The target was an ABM domain-containing protein from Cyanophyceae, possibly a single domain of it.

Target sequence: MWHVNITCDGAAWKRYTAEFKTMAEEYQSELIGSKKMPDGTSIMSYKIEDVSDAEEFQEKCANFPGFTSDLESL

Starting minibinder, 81 residues: SADAIAAEVERLAAGVNQGDPEAKEQFLNIIRVVQKYATPRFKRELLPLVQRIREEAIRRGYSEVAVRILKMLIAVAEANN

Predicted structure:
């Protein structure tokens, strides 16, 4: 099982959130955490069971300007 | 053995660096098997070997995909350490 931890600034979130959520629906992913920091930074955590889906999800996240991600194995 | 798996990982990482989709799929399958079945002792033995492979891949300028997939295997090996 994998957690994909995503960070983006407020401008990137405002511009790309709808497209990002549409992309996230392509995977068997579960949003398990969401937090907005005072400076507008959004932090999201997705749970993904399959390693191939987790790898592809992270690769797709990298295509969104202003988004960064990190993987945790559980 | 951890040495045997590390040798295979090194070969597959080179294939992933060259854009070989079969090498990527085989690498992902190794990650899946290690995550599901490897003992904590096996993971402890594997971890330093894969860390060295990733360090060398970075030094040699391997693709971003190859470096990331090596990090995924490291994350699996660290999960019990």

The site combined an acidic helical stretch of the target, around E55 and E59, with strand residues including W2, D70, L71 and S73. The binder faced it with helices 2 and 4. All structures and binding outcomes here are computed predictions, not experimental measurements.

Each candidate was built on and compared with the best design so far, called the template. Residues belong to the binder unless marked as the target's.

## Candidate 1: R41E/V65L

R41E/V65L outperformed the starting design in silico and became the template. Position 41, on helix 3, had no stable target contact with either side chain. On helix 4, V65 had grazed target E55 and E59, and L65 grazed only the former. These contacts did not explain the gain.

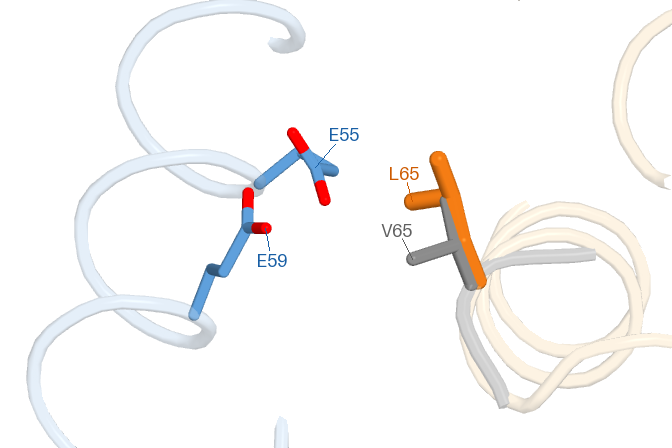
V65L beside target E55 and E59, with the old side chain gray, the new one orange and target residues blue. Each close-up shows one of several predicted models, with close polar atoms joined by dashes; some don't hold up in repeat predictions, and the text doesn't count them.

## Candidate 2: E25S/M72F

E25S/M72F was expected to hurt badly and was dropped. E25 on helix 2 had only brushed target S52, whereas M72 on helix 4 had nestled against target W2, E55 and L71. The variant could not be placed reliably. A rigid ring may not fit where flexible methionine did, though M72F was not tested alone.

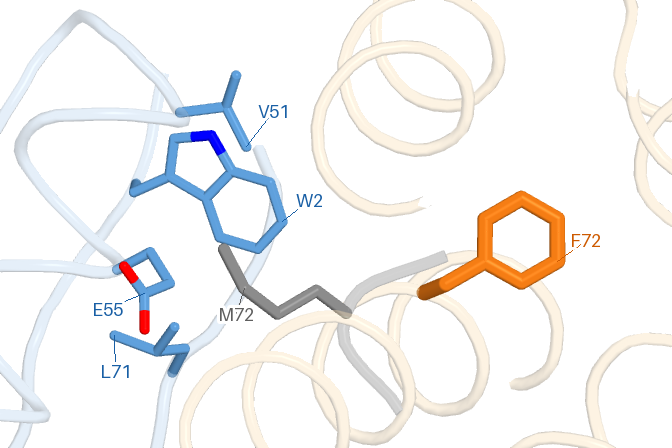
M72F laid onto the earlier pose, with target W2, V51, E55 and L71.

## Candidate 3: Q35R/A75G

Q35R/A75G underperformed severely in silico, so the template stayed. Q35 on helix 2 had hydrogen-bonded to target W2, S73 and the M1 backbone, while A75 on helix 4 had skimmed target S73. No dependable pose emerged. Arginine may have been too long for that polar network, and glycine may have loosened its helix.

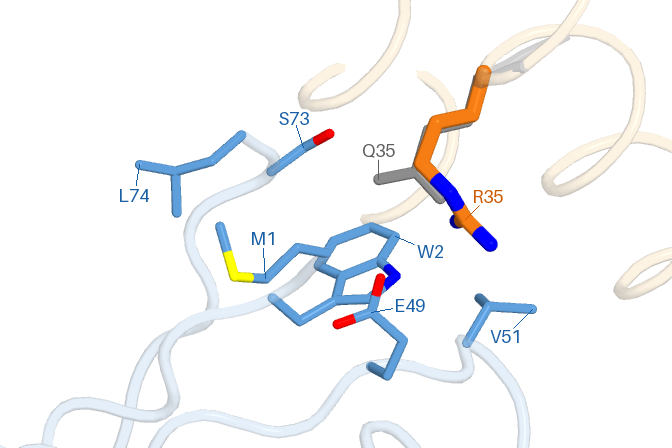
Q35R laid onto the earlier pose, with target M1, W2, E49, V51, S73 and L74.

## Candidate 4: L65K/A79S

L65K/A79S was expected to help, and both mutations were carried forward. Where leucine had hardly reached the target, K65 formed a salt bridge with target E59. Loop residue S79 rested on target S73, as alanine had. Elsewhere, K24 gained packing against target E55 and R68 lost its bridge to that residue. Lysine plausibly suited the acidic patch, but its share of the gain was not isolated.

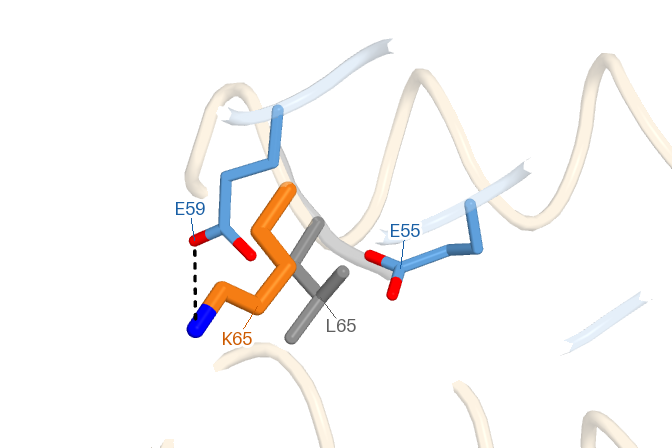
L65K with target E55 and E59.

## Candidate 5: K24Y/L28W

With K24Y/L28W, the design underperformed in silico and was set aside. On helix 2, K24 had bridged to target E55 and E59, and L28 had lain against target S52 and E55. The binder took a different pose, with Y24 on target E26 and W28 against target M23, K60, N63 and F64. Losing charge while adding aromatic bulk may have favored this other surface.

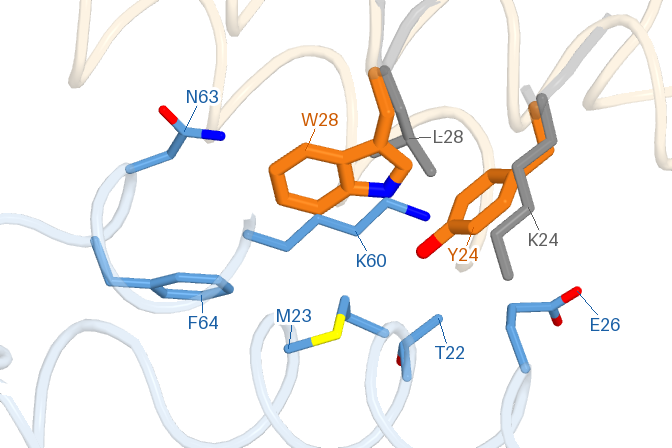
K24Y/L28W, with the old binder laid onto the new pose, near target T22, M23, E26, K60, N63 and F64.

## Candidate 6: Q18R/K65T

Q18R/K65T made little difference in silico and was not kept. Position 18, on helix 1, stayed off the interface. T65 lost the salt bridge to target E59, but R68 now leaned on that glutamate and bridged to target E55, where I69 gained packing and K24 lost it. The K65 bridge seemed dispensable, perhaps because neighbors compensated.

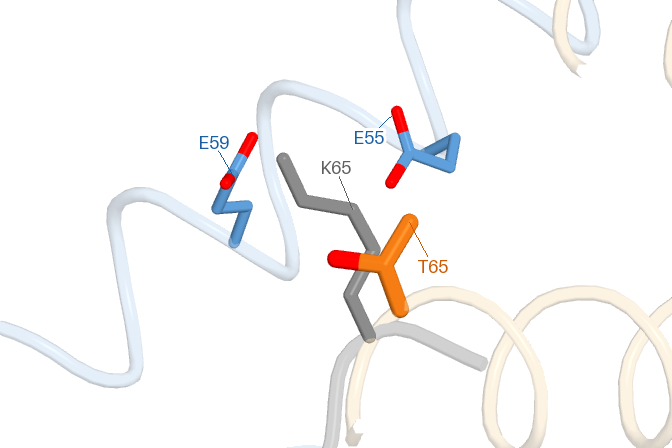
K65T with target E55 and E59.

## Candidate 7: Q35H/S79L

Q35H/S79L was expected to hurt greatly and was rejected. H35 gave up glutamine's hydrogen bonds to target M1, W2 and S73, bonding instead to the backbone of target L74. L79 extended the loop's packing from target S73 to target L74 as well. The lost glutamine network was the likelier cause, although the mutations were not separated.

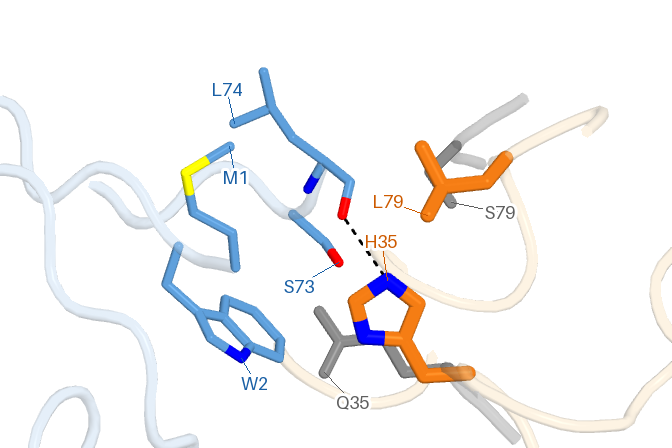
Q35H/S79L with target M1, W2, S73 and L74.

## Candidate 8: K24L/R32W

K24L/R32W underperformed by a wide margin in silico, leaving the template unchanged. K24 had paired with target E55 and E59. R32, also on helix 2, had paired with target D50, pressed against target V51 and hydrogen-bonded to target S52. The variant had no trustworthy placement, possibly because hydrophobic side chains had replaced both positive charges opposite an acidic surface.

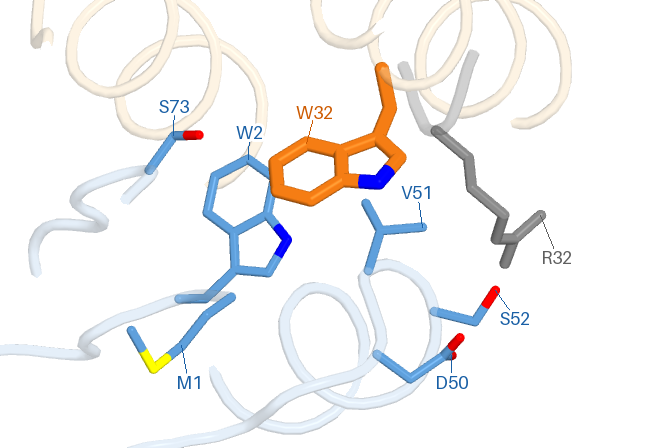
R32W laid onto the earlier pose, with target M1, W2, D50, V51, S52 and S73.

## Candidate 9: R68Y/A75Q

R68Y/A75Q was expected to be roughly neutral and was not adopted. Y68 on helix 4 kept arginine's packing against target Q58, added packing on target L71, and hydrogen-bonded to target D70 and the L71 backbone. Q75 bonded to the backbone of target L71 and S73, residues that alanine had only brushed. S79 lost its hold on target S73. The added bonds brought no net gain, perhaps because polar groups must shed water to form them.

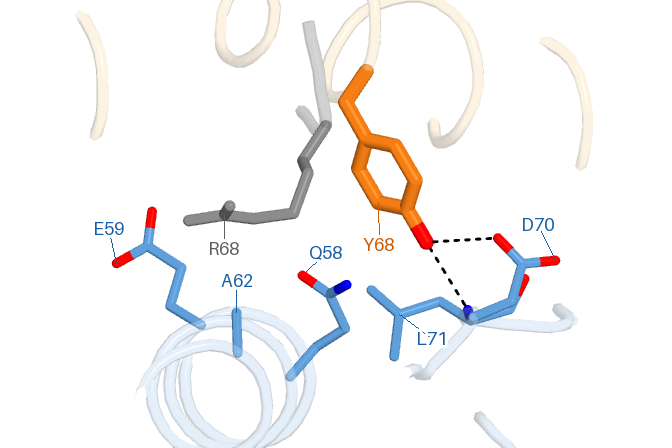
R68Y with target Q58, E59, A62, D70 and L71.

## Candidate 10: Q35F/R68S

In silico, Q35F/R68S underperformed heavily and was discarded. Its position on the target was uncertain. Phenylalanine could not supply glutamine's hydrogen bonds to target M1, W2 and S73, and serine was probably too short to reach target Q58 as R68 had. Either loss could have mattered.

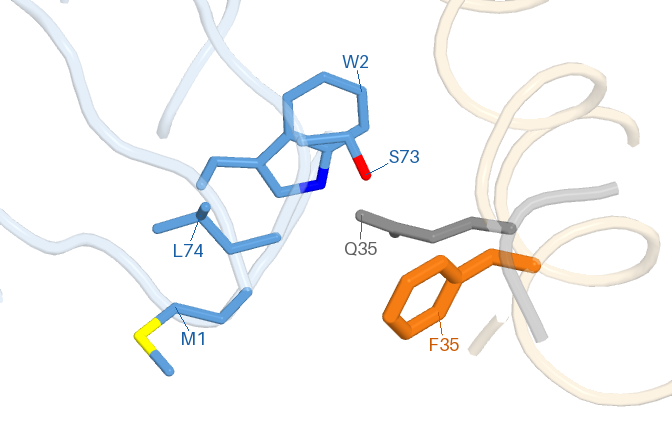
Q35F with target M1, W2, S73 and L74.

## Candidate 11: F42M/Y62F

F42M/Y62F about matched the template in silico and was not carried forward. Neither position 42 on helix 3 nor position 62 in a loop engaged the target consistently, before or after. The binder apparently tolerated this pair of nonpolar replacements away from the interface.

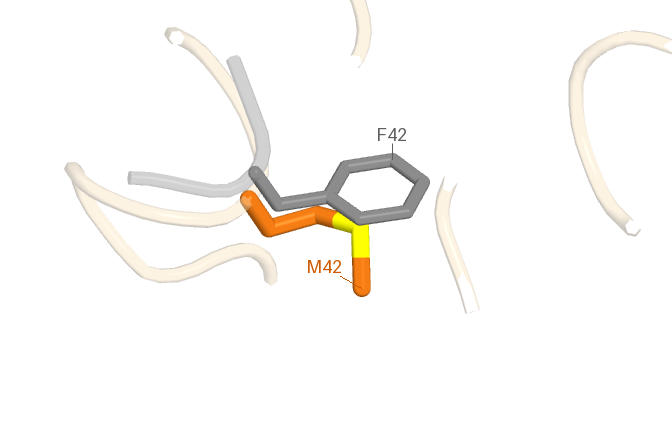
F42M, with no target residue close enough to draw.

## Candidate 12: V67I/A75Q

V67I/A75Q was expected to hurt, and the template was retained. Position 67 on helix 4 made no lasting target contact either way. Q75 added a hydrogen bond to the backbone of target L71, but K24, I31 and R68 lost their packing against target E55, W2 and Q58, respectively. One or both larger side chains may have shifted how the helices sat.

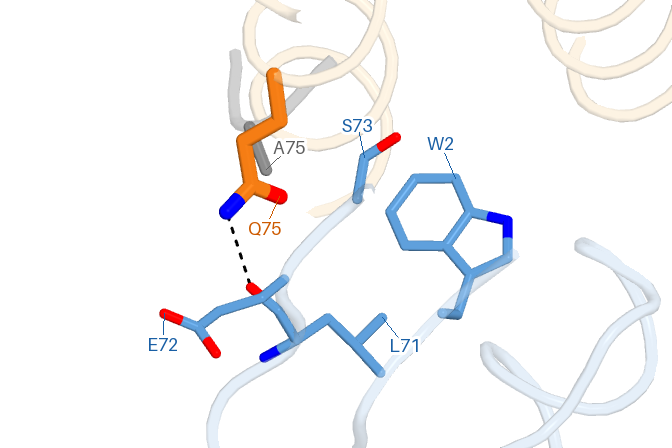
A75Q with target W2, L71, E72 and S73.

## Candidate 13: K65L/A75Q

K65L/A75Q underperformed in silico and was dropped. L65 lost the bridge to target E59, while Q75 again bonded to the backbone of target L71. R68 traded packing on target Q58 for bridges to target E55 and E59, K24 lost packing on target E55, and K71 lost its bridge to target D70. Every candidate with Q75 had shed contacts elsewhere, suggesting that it carried a cost in fit.

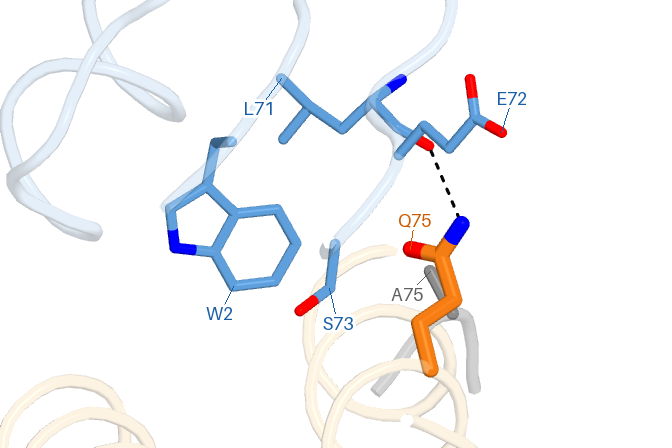
A75Q near target W2, L71, E72 and S73.

## Candidate 14: I30V/V50A

I30V/V50A outperformed the template in silico and replaced it. Neither position 30 on helix 2 nor position 50 on helix 3 held a target contact before or after. However, R68 gained a bridge to target E59 and I69 settled against target E55, while K24 lost those same interactions. The smaller side chains may have adjusted packing between the binder's helices, but the contacts gave no direct explanation.

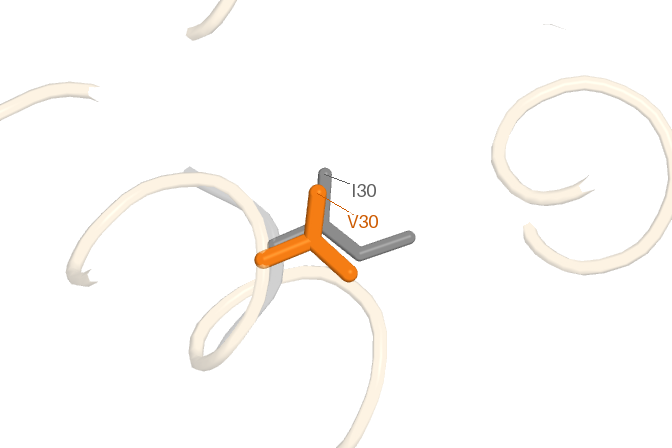
I30V, with no target residue near enough to show.

## Candidate 15: K24N/N81V

K24N/N81V was expected to hurt severely and was not kept. K24 had formed a salt bridge with target E55, which the shorter, neutral N24 scarcely reached. At the binder's end, V81 lost a faint contact with target L74. R32 also lost its hydrogen bond to target S52, and I69 and V76 their packing on target E55 and S73, respectively. Removal of the lysine charge was a plausible cause, though not an isolated one.

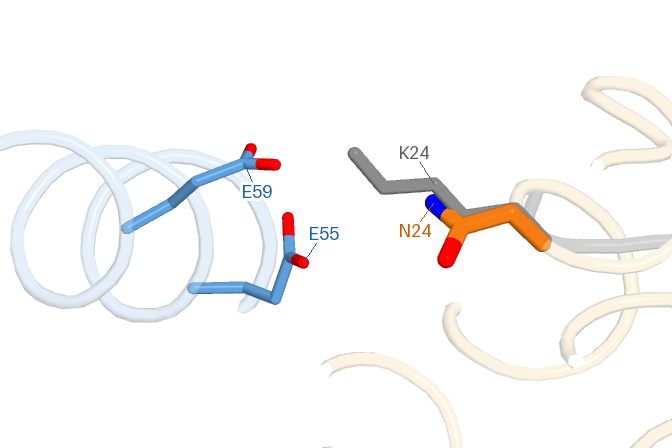
K24N with target E55 and E59.

## Candidate 16: R32Q/V34A

R32Q/V34A was expected to help and became the template. Q32 still lay against target V51, without arginine's bridge to target D50 or hydrogen bond to target S52. Position 34 on helix 2 remained off the interface, and K24 regained packing on target E55. The charge at 32 was evidently not required here, but which mutation supplied the gain was unclear.

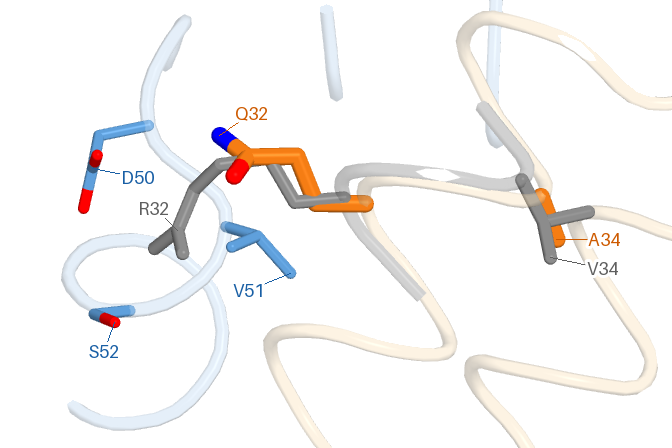
R32Q/V34A with target D50, V51 and S52.

## Candidate 17: R68E/N81V

R68E/N81V underperformed sharply in silico and was rejected. R68 had lain along target Q58 and E59 and bridged to the latter, whereas E68 merely grazed target Q58. K24 and I69 lost packing on target E55, and V81 lost the light touch on target L74. Repulsion from the acidic helix was a likely reason, but N81V was shared with candidate 15 and could have contributed to both losses.

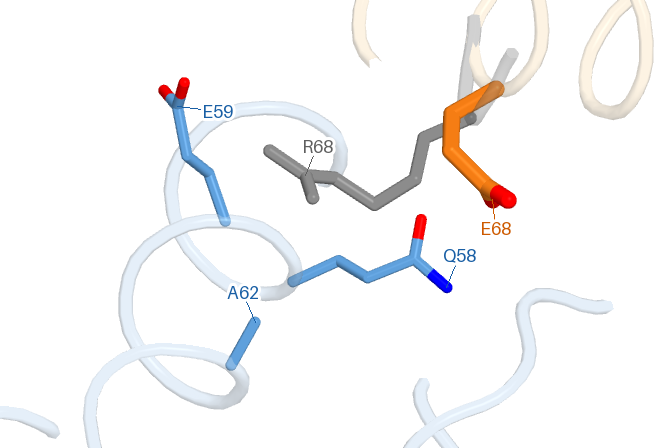
R68E with target Q58, E59 and A62.

## Final design

Candidate 16 was the overall best and far outperformed the start in silico, with a confidently predicted interface. Relative to the start, it carried I30V/R32Q/V34A/R41E/V50A/V65K/A79S.

Final sequence: SADAIAAEVERLAAGVNQGDPEAKEQFLNVIQVAQKYATPEFKRELLPLAQRIREEAIRRGYSEKAVRILKMLIAVAESNN

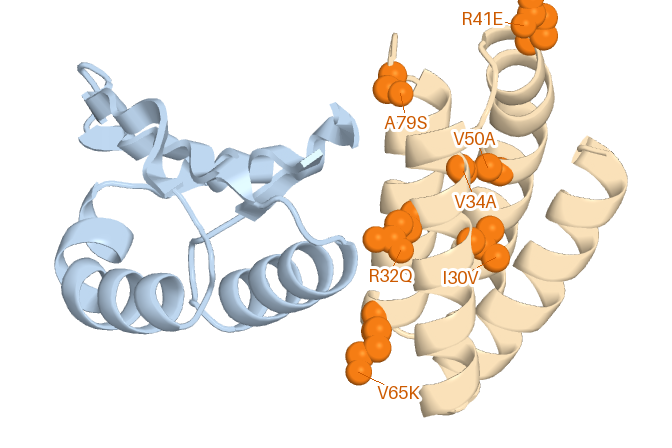
The final complex, with the target pale blue, the binder pale orange and side chains that differ from the start as orange spheres.

## What the target wants from a binder

The predictions favored an aliphatic center, with L28 and I31 against target V51, and I31, M72 and V76 around target W2. Beside it they favored glutamine at 35, hydrogen-bonded to target S73 and the M1 backbone. Every candidate replacing Q35 fared far worse, although each carried a second mutation.

At the rim, they favored long, positive side chains: K24 for target E55, K65 and R68 for target E59, and K71 for target D70. Some of these charges were replaceable, since candidates with T65 or Y68 held level. Neutral Q32, I69 and S79 completed the packing on target V51, E55 and S73, respectively, and smaller side chains at 30, 34 and 50 accompanied gains.

With the caution that mutations came in pairs, the predictions argued against aromatic bulk at 28, 32 or 72, losing lysine at 24, serine or glutamate at 68, and valine at 81. They favored keeping alanine at 75, where candidates with glutamine gained hydrogen bonds but never improved predicted binding.